The target is a fimbrial protein from Enterobacterales, with the sequence: MSCTINAGSTIEVELGNIVTSQFVSQGEPPTNYTLKDVDITYHCDDPAAANAGKIKFSLTADQGVAAGSNNLIAKMLDRDDIGVRMFDQNNNDIVLDGSLDLPITLDSQGNGKISMTAAPVSTTSSRPQPGKFEGNVTVKMELR

The starting design is a 67-residue minibinder, with the sequence: MLTKEIEYKGFILWIRRDGAFIRSKKTGKRVYIPLPFELSDKEIENFDKKEEALDKLIKIYEEVENQ

The two are predicted to dock like this:
Amino acid sequence: MSCTINAGSTIEVELGNIVTSQFVSQGEPPTNYTLKDVDITYHCDDPAAANAGKIKFSLTADQGVAAGSNNLIAKMLDRDDIGVRMFDQNNNDIVLDGSLDLPITLDSQGNGKISMTAAPVSTTSSRPQPGKFEGNVTVKMELR
Amino acid sequence: MLTKEIEYKGFILWIRRDGAFIRSKKTGKRVYIPLPFELSDKEIENFDKKEEALDKLIKIYEEVENQ
Repeated sequence: MSCTINAGSTIEVELGNIVTSQFVSQGEPPTNYTLKDVDITYHCDDPAAANAGKIKFSLTADQGVAAGSNNLIAKMLDRDDIGVRMFDQNNNDIVLDGSLDLPITLDSQGNGKISMTAAPVSTTSSRPQPGKFEGNVTVKMELR
Repeated sequence: MLTKEIEYKGFILWIRRDGAFIRSKKTGKRVYIPLPFELSDKEIENFDKKEEALDKLIKIYEEVENQ
């Protein structure tokens, strides 16, 4: 039994250009920011085994989580003033230290989807510095 | 954190202490709109009765998504 995430492809999410004055509160999305969709699709050969709880997915921020963020803010490469938060369909925070098991559903064909959104956030009490930022979040699959 | 989910005029709003997430049921797009003040728990729970405020939030949403 096996599962494939995004048909083996990496998801690239463009967060857009944000004016630094839109960052008004530490840890919150920018003012009037349109959250960006992050959809994880997956296919499993044996949907009965996956539905029996033998497969679990979780998210891990590759650069770690920001200190004091309750593991909710992914750190970016070579920056300490901006991070990324992710949210589920009900705008609940998604924990990014690998400890949250993502809910899995599969149709009769073995296909499923996890729908999330993402937004950049300031990780300090100051506006982030201008410039590009990027980071990585890994989807981890565990067989049980 | 306390969140009040409100369905209003084709939108779903999640009202929190410091701001709101708003989703159009037509397009599925979500926008975050901070509030200029913090809401009490009572104000959050009763926010569905504040039609003038809900209309203002939807107007901001539409301005953001129609730009």

The site spans strand and loop residues in two stretches of the target, roughly Glu28 to Asp37 and Phe87 to Asp93. The binder's fourth strand pairs with the backbone of target Asn32, Tyr33 and Leu35, while its second and third strands and second helix add side-chain contacts. All structures and binding outcomes described here come from computation rather than measurement.

## Trial 1

Predicted affinity goes down for the variant carrying Asp18→Ala, Phe21→Asp and Val31→Thr, and the starting design remains the working design. The variant cannot be placed reliably on the target. Originally, binder Phe21 in the third strand rests against target Pro29, Leu35, Phe87 and Asn91, binder Val31 meets target Asn32 and Thr34, and binder Asp18 lies near target Glu28. A carboxylate probably suits the largely nonpolar patch facing position 21 poorly, although that replacement is not isolated.

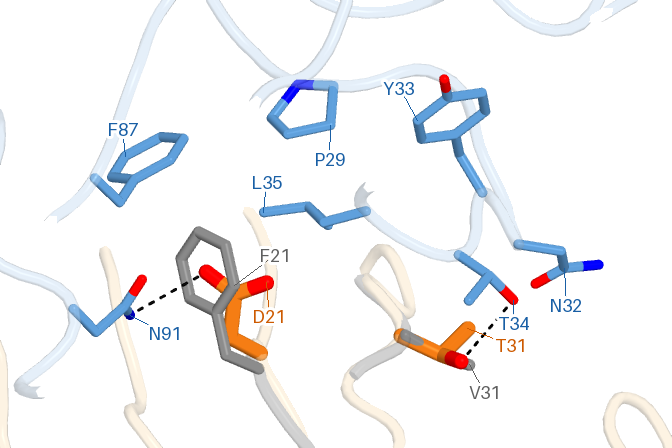
Phe21→Asp and Val31→Thr, with old side chains in gray, new ones in orange, and target residues including Pro29, Thr34, Leu35 and Phe87 in blue. The close-ups each come from a single predicted structure, whose polar contacts are dashed; the text counts only contacts that most of the models share.

## Trial 2

Arg16→Lys, Arg30→Thr and Glu65→Gln are predicted to make the binder far more potent at binding the target, and all are carried forward. In the fourth strand, Thr30 keeps the backbone pairing and packing with target Leu35 but gives up the arginine's hydrogen bonds to target Asp88, Gln89 and Asn91. Binder Arg23 now bonds to the backbone of target Gln89, perhaps because the shorter threonine leaves room. Loop residue Lys16 grazes target Asn91 and avoids its predecessor's proximity to the like-charged target Arg85, while helical Gln65 preserves a hydrogen bond to target Thr34. The gain cannot be assigned to any one replacement.

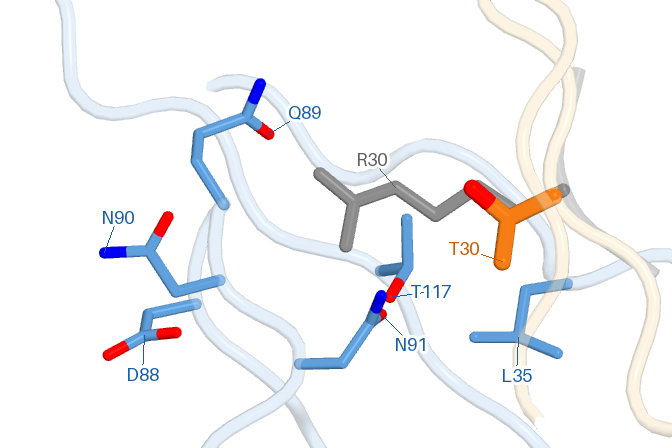
Arg30→Thr, with target Leu35, Asp88, Gln89 and Asn91.

## Trial 3

The expectation is that Met1→Glu with Asp18→Asn strengthens binding, and both enter the working design. Neutral Asn18 only brushes target Glu28, but it removes a negative charge from the binder loop beside that carboxylate, which plausibly relieves repulsion. Glu1 replaces a methionine with no persistent contact and sits near the like-charged target Asp93, so its contacts suggest no benefit of their own.

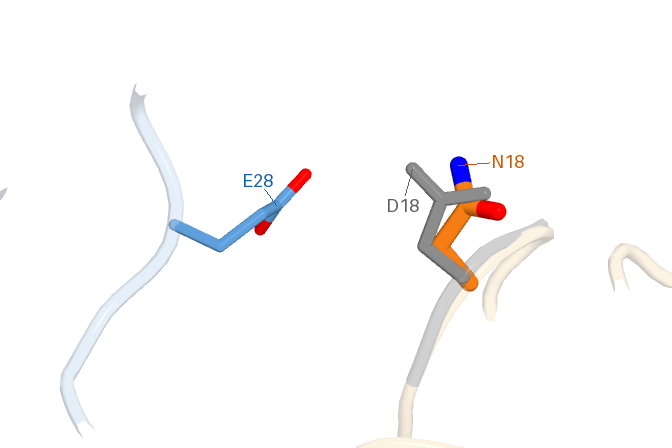
Asp18→Asn, with target Glu28.

## Trial 4

Val31→Phe together with Gln65→Asp greatly weakens computed affinity for the target, and neither is kept. Phe31 still touches target Thr34 but no longer Asn32, and the shorter Asp65 loses the hydrogen bond to Thr34. Binder Tyr32 also loses its backbone pairing with target Asn32 and Tyr33. A bulky ring in place of a strand-favoring valine may disturb that pairing, though the helix replacement could contribute.

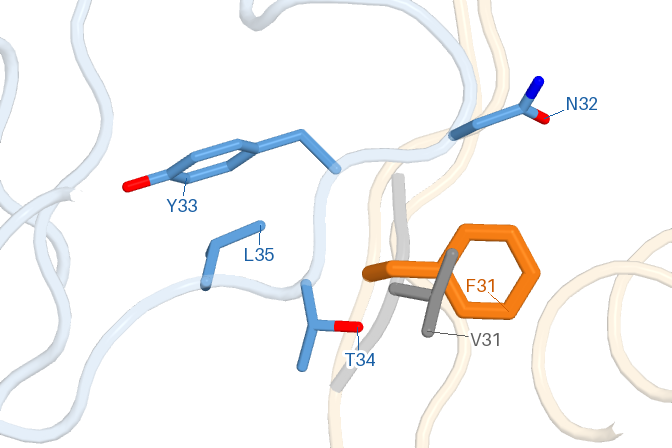
Val31→Phe, with target Asn32, Tyr33, Thr34 and Leu35.

## Trial 5

With Phe21→Met and Val64→Leu introduced, modelled affinity falls sharply, and the working design stands. Met21 meets the same target residues as the phenylalanine, and Leu64 in the second helix still lies against target Asn32. Elsewhere, like charges draw together: binder Glu1 with target Glu28, and binder Lys16 with target Arg85. The contacts do not fully explain so large a loss, though flexible methionine may fit the patch less snugly than a flat ring.

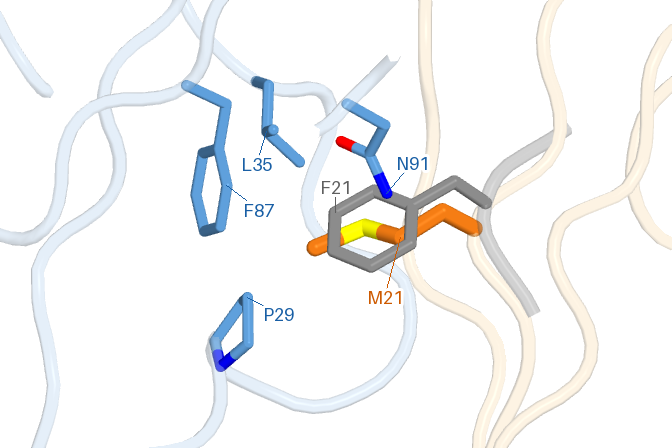
Phe21→Met, with target Pro29, Leu35, Phe87 and Asn91.

## Trial 6

When Trp14→His, Arg23→Lys and Tyr32→Phe are applied, binding is expected to weaken, so the set is dropped. In the second strand, His14 retains the tryptophan's contacts with target Asn90 and Asn91 and adds a hydrogen bond to the latter. However, Lys23 loses the bond to the backbone of target Gln89, and Phe32 lacks the hydroxyl through which the working design's tyrosine bonds to target Glu28. These losses may outweigh the added bond.

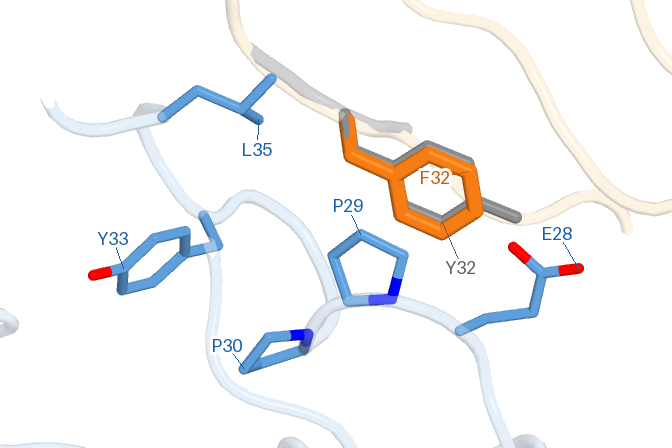
Tyr32→Phe, with target Glu28, Pro29 and Tyr33.

## Trial 7

Predicted affinity goes down steeply for the variant combining Phe21→Met, Arg23→Gln and Tyr32→Phe, which is not retained. Met21 reaches target Leu35 and Phe87 but loses Pro29 and Asn91. Gln23 makes no lasting contact, and Phe32 again keeps the backbone pairing without the bond to target Glu28. The combination appears to loosen the hold on both stretches of the site at once.

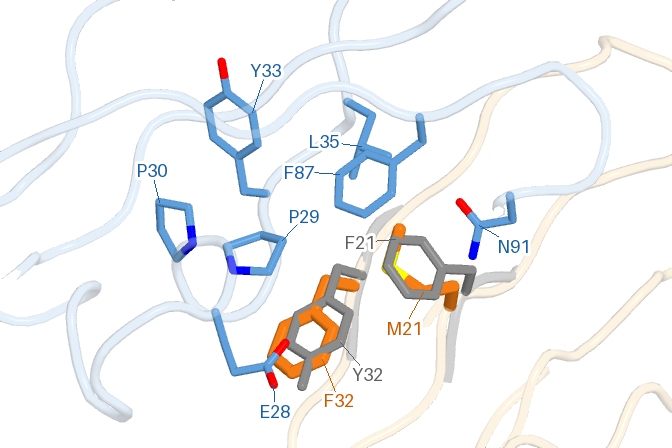
Tyr32→Phe and Phe21→Met, with target Glu28, Pro29, Leu35, Phe87 and Asn91.

## Trial 8

Ile60→Val is predicted to leave the binder about as potent as the working design, which keeps its isoleucine. Either side chain in this second-helix position only skims target Asn32, so removing a methyl group probably changes little at the interface.

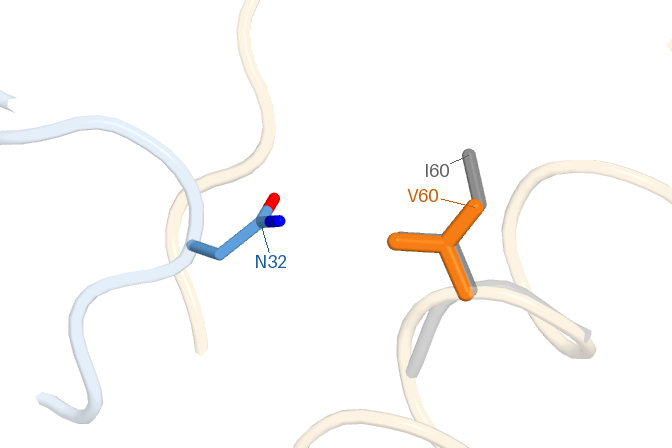
Ile60→Val, with target Asn32.

## Trial 9

The expectation is that Lys16→Gln, Arg23→Met and Gln65→Glu together weaken binding greatly, and none is adopted. In the working design, these positions hydrogen bond to the target's Asn91 backbone, Gln89 backbone and Thr34, respectively. The variant has no dependable bound arrangement, so its contacts are unknown. Methionine cannot reproduce the arginine's bond, and each replacement makes the binder more negative, which may be unfavorable at a site bearing several carboxylates.

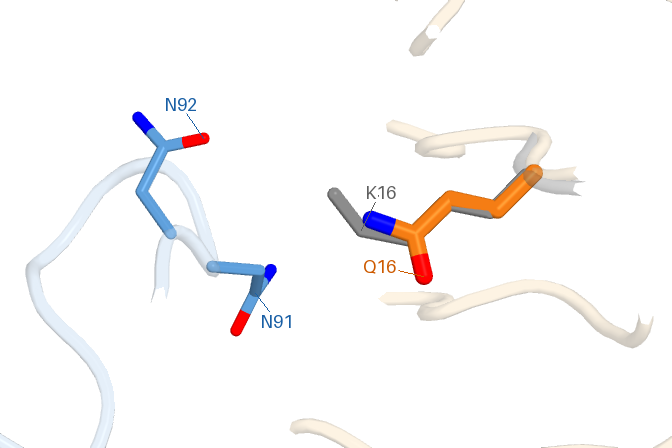
Lys16→Gln, with the variant laid onto the earlier design's pose beside target Asn91 and Asn92.

## Trial 10

Asn18→Leu improves computed affinity for the target and joins the working design. Where the asparagine hardly reaches target Glu28, the leucine settles against it. Glutamate has nonpolar methylene groups beneath its charged tip, and leucine may cover these without the repulsion expected of the original aspartate. As the only replacement in this trial, it can be credited with the gain.

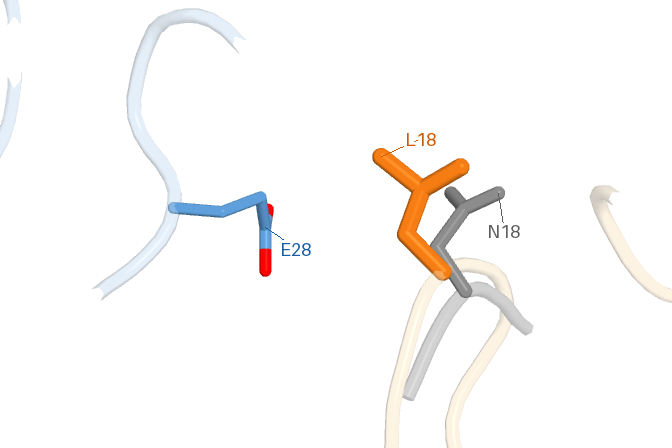
Asn18→Leu, with target Glu28.

## Trial 11

With Arg23→Gln introduced, modelled affinity falls, and the arginine stays. The hydrogen bond from this third-strand position to the backbone of target Gln89 disappears, and no stable contact takes its place. Glutamine can donate hydrogen bonds but is probably too short here. Lysine also misses this bond in trial 6, suggesting that arginine's reach and guanidinium group matter beyond charge alone.

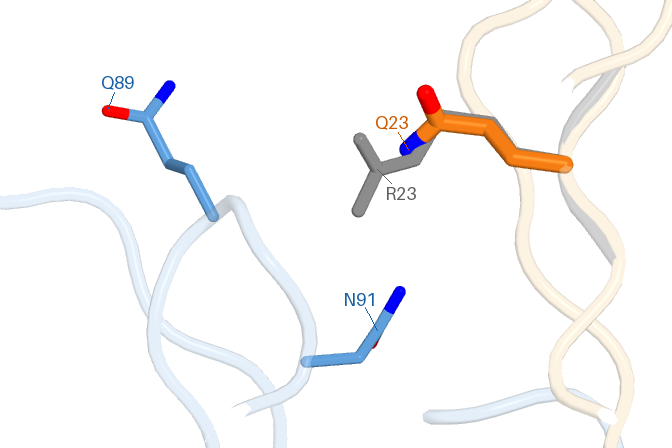
Arg23→Gln, with target Gln89 and Asn91.

## Trial 12

When Val64→Gln is applied, binding is expected to weaken, and the valine is retained. The glutamine still lies against target Asn32 and even adds a hydrogen bond to its backbone, so the contacts do not account for the result. One possibility is that the bond fails to repay the cost of ordering and desolvating a flexible polar side chain.

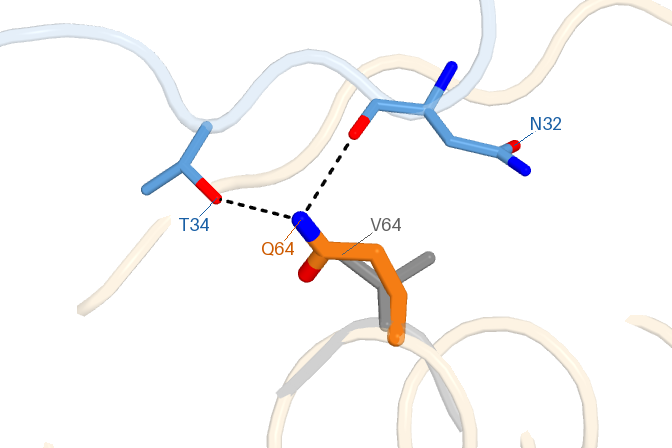
Val64→Gln, with target Asn32 and Thr34.

## Trial 13

Predicted affinity goes down for the variant with Phe21→Met, Ile60→Thr and Val64→Leu, which is set aside. Positions 21 and 64 keep their packing partners, while Thr60 loses a marginal contact with target Asn32. Binder Leu18 no longer rests on target Glu28, and binder Lys16 trades its bond to target Asn91 for proximity to Arg85. Binder Glu1 exchanges one acidic target neighbor, Asp93, for another, Glu28. Similar charge pairings arise in trial 5, hinting that the shared replacements subtly shift the binder.

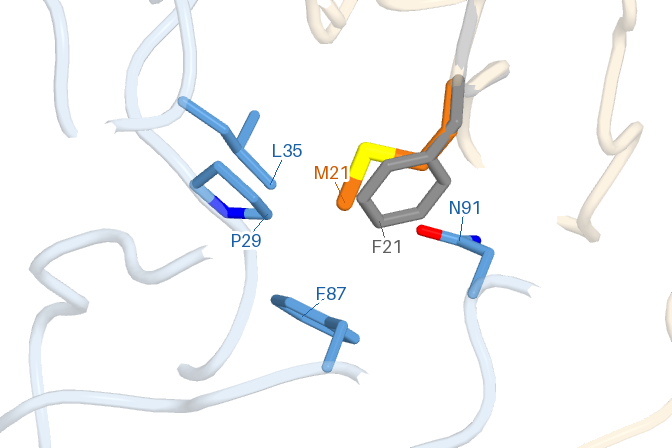
Phe21→Met, with target Pro29, Leu35, Phe87 and Asn91.

## Trial 14

Thr30→Gln and Tyr32→Ile are predicted to make the binder far less potent than the working design, which is unchanged. Backbone pairing survives at both positions, and Gln30 adds a hydrogen bond to target Asn91. Ile32 contacts target Pro29 and Tyr33 but loses both the packing and the bond with Glu28. Binder Leu18 also parts from target Glu28, binder Phe21 parts from target Pro29, and the salt bridge between binder Lys29 and target Asp37 breaks. Strand pairing thus seems insufficient without the surrounding side-chain fit.

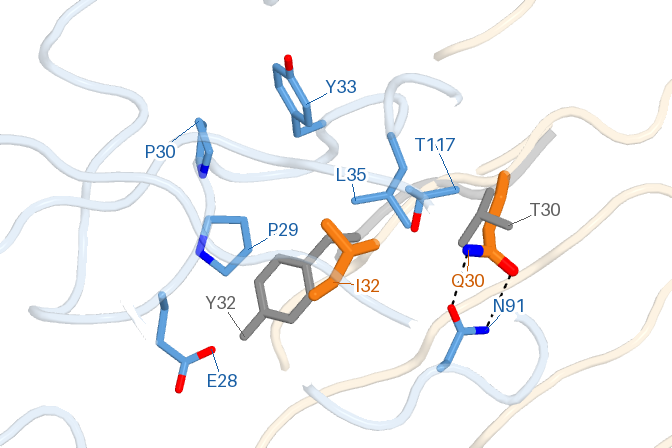
Tyr32→Ile and Thr30→Gln, with target Glu28, Pro29, Tyr33, Leu35 and Asn91.

## Trial 15

Phe21→Ile weakens computed affinity for the target and is not carried forward. The isoleucine touches only target Asn91, losing Pro29, Leu35 and Phe87. The salt bridge to target Asp37 also goes, and binder Glu1 and Lys16 again approach like charges at target Glu28 and Arg85. This single replacement suggests that hydrophobicity is not enough, and that the patch calls for the breadth of an aromatic ring.

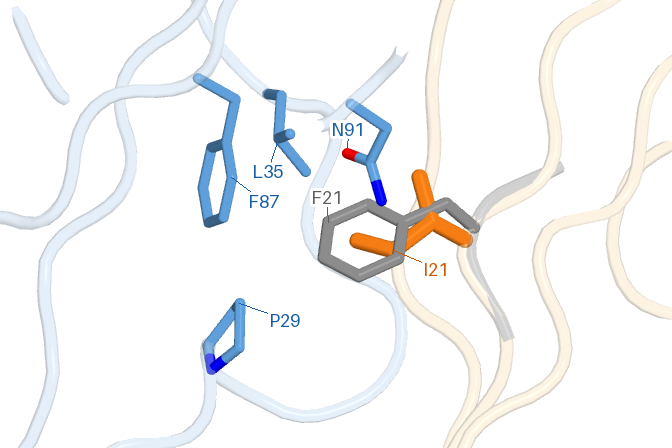
Phe21→Ile, with target Pro29, Leu35, Phe87 and Asn91.

## Trial 16

With Tyr32→Phe, Ile60→Val and Gln65→Gly introduced, modelled affinity falls sharply, and the variant is discarded. Phe32 forfeits the hydrogen bond to target Glu28, and Gly65 forfeits that to target Thr34. Glycine may also destabilize the end of the helix. Because Ile60→Val alone is about neutral in trial 8, the other replacements are the likelier causes.

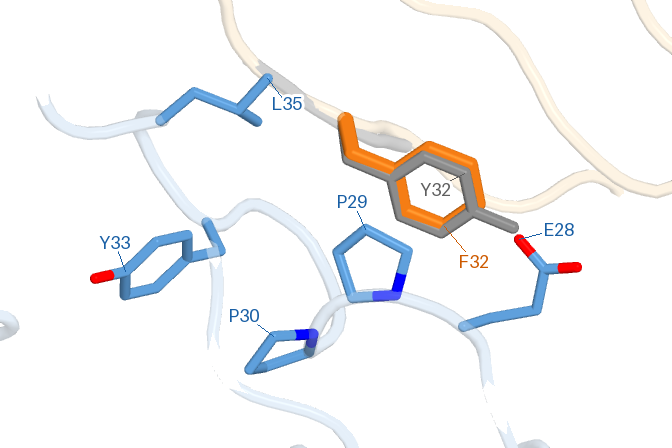
Tyr32→Phe, with target Glu28, Pro29 and Tyr33.

## Trial 17

When Phe21→Val, Val31→His and Val64→Ser are applied, binding is expected to weaken greatly, and the working design stands. No trustworthy model of the complex emerges, so only the former contacts offer guidance. Valine is probably too small to span target Pro29, Leu35 and Phe87, while histidine and serine put polar groups where the binder's valines rested against target Asn32.

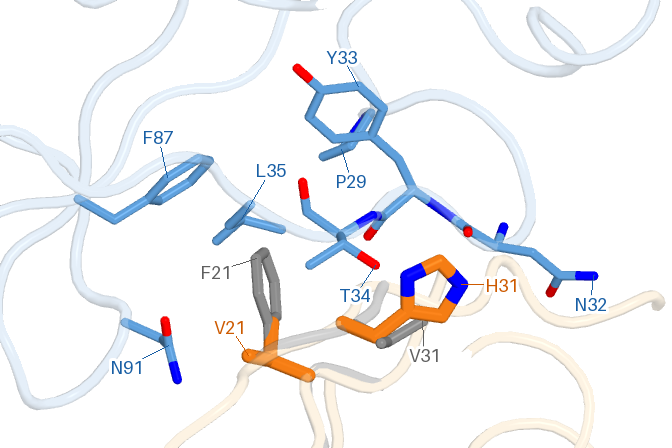
Phe21→Val and Val31→His, with the variant laid onto the earlier design's pose beside target Pro29, Asn32, Thr34, Leu35 and Phe87.

## Resulting design and site preferences

The best design overall arises in trial 10, with the sequence: ELTKEIEYKGFILWIKRLGAFIRSKKTGKTVYIPLPFELSDKEIENFDKKEEALDKLIKIYEEVQNQ

It differs from the start by Met1→Glu, Arg16→Lys, Asp18→Leu, Arg30→Thr and Glu65→Gln. Its predicted binding is far better, and its interface is modelled with confidence.

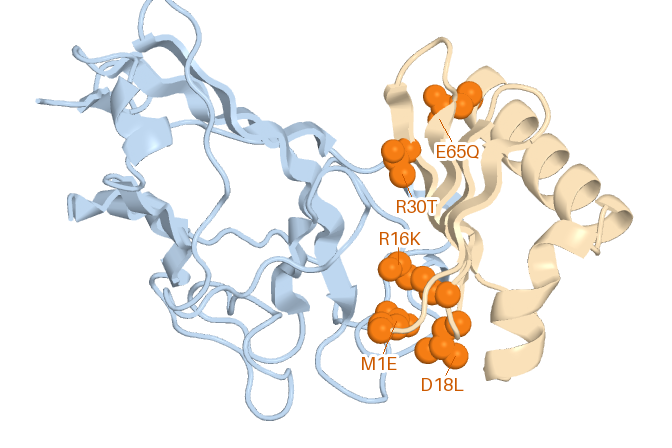
The whole final complex, with the target in pale blue, the binder in pale orange, and side chains that differ from the start as orange spheres.

The predictions favor a binder whose residues 30 to 32 pair with the backbone of target Asn32, Tyr33 and Leu35. This strand does best with compact, branched Thr30 and Val31, followed by Tyr32, whose ring meets target Glu28 and Pro29 and whose hydroxyl bonds to Glu28. These preferences rest on combined replacements. Single replacements support aromatic Phe21 over the target's Pro29, Leu35 and Phe87 patch, long Arg23 for the target's Gln89 backbone, nonpolar Leu18 against target Glu28, and small, nonpolar Val64 against target Asn32. Around them, binder Trp14 and Lys16 engage the target loop at Asn90 and Asn91, binder Lys29 pairs with target Asp37, and binder Gln65 bonds to target Thr34.

The predictions disfavor variants that remove the ring at position 21, enlarge position 31, or give up the side-chain hydrogen bonds at positions 23, 32 and 65. Like charges near target Glu28 and Arg85 also seem best avoided, and an added hydrogen bond does not by itself ensure better predicted binding.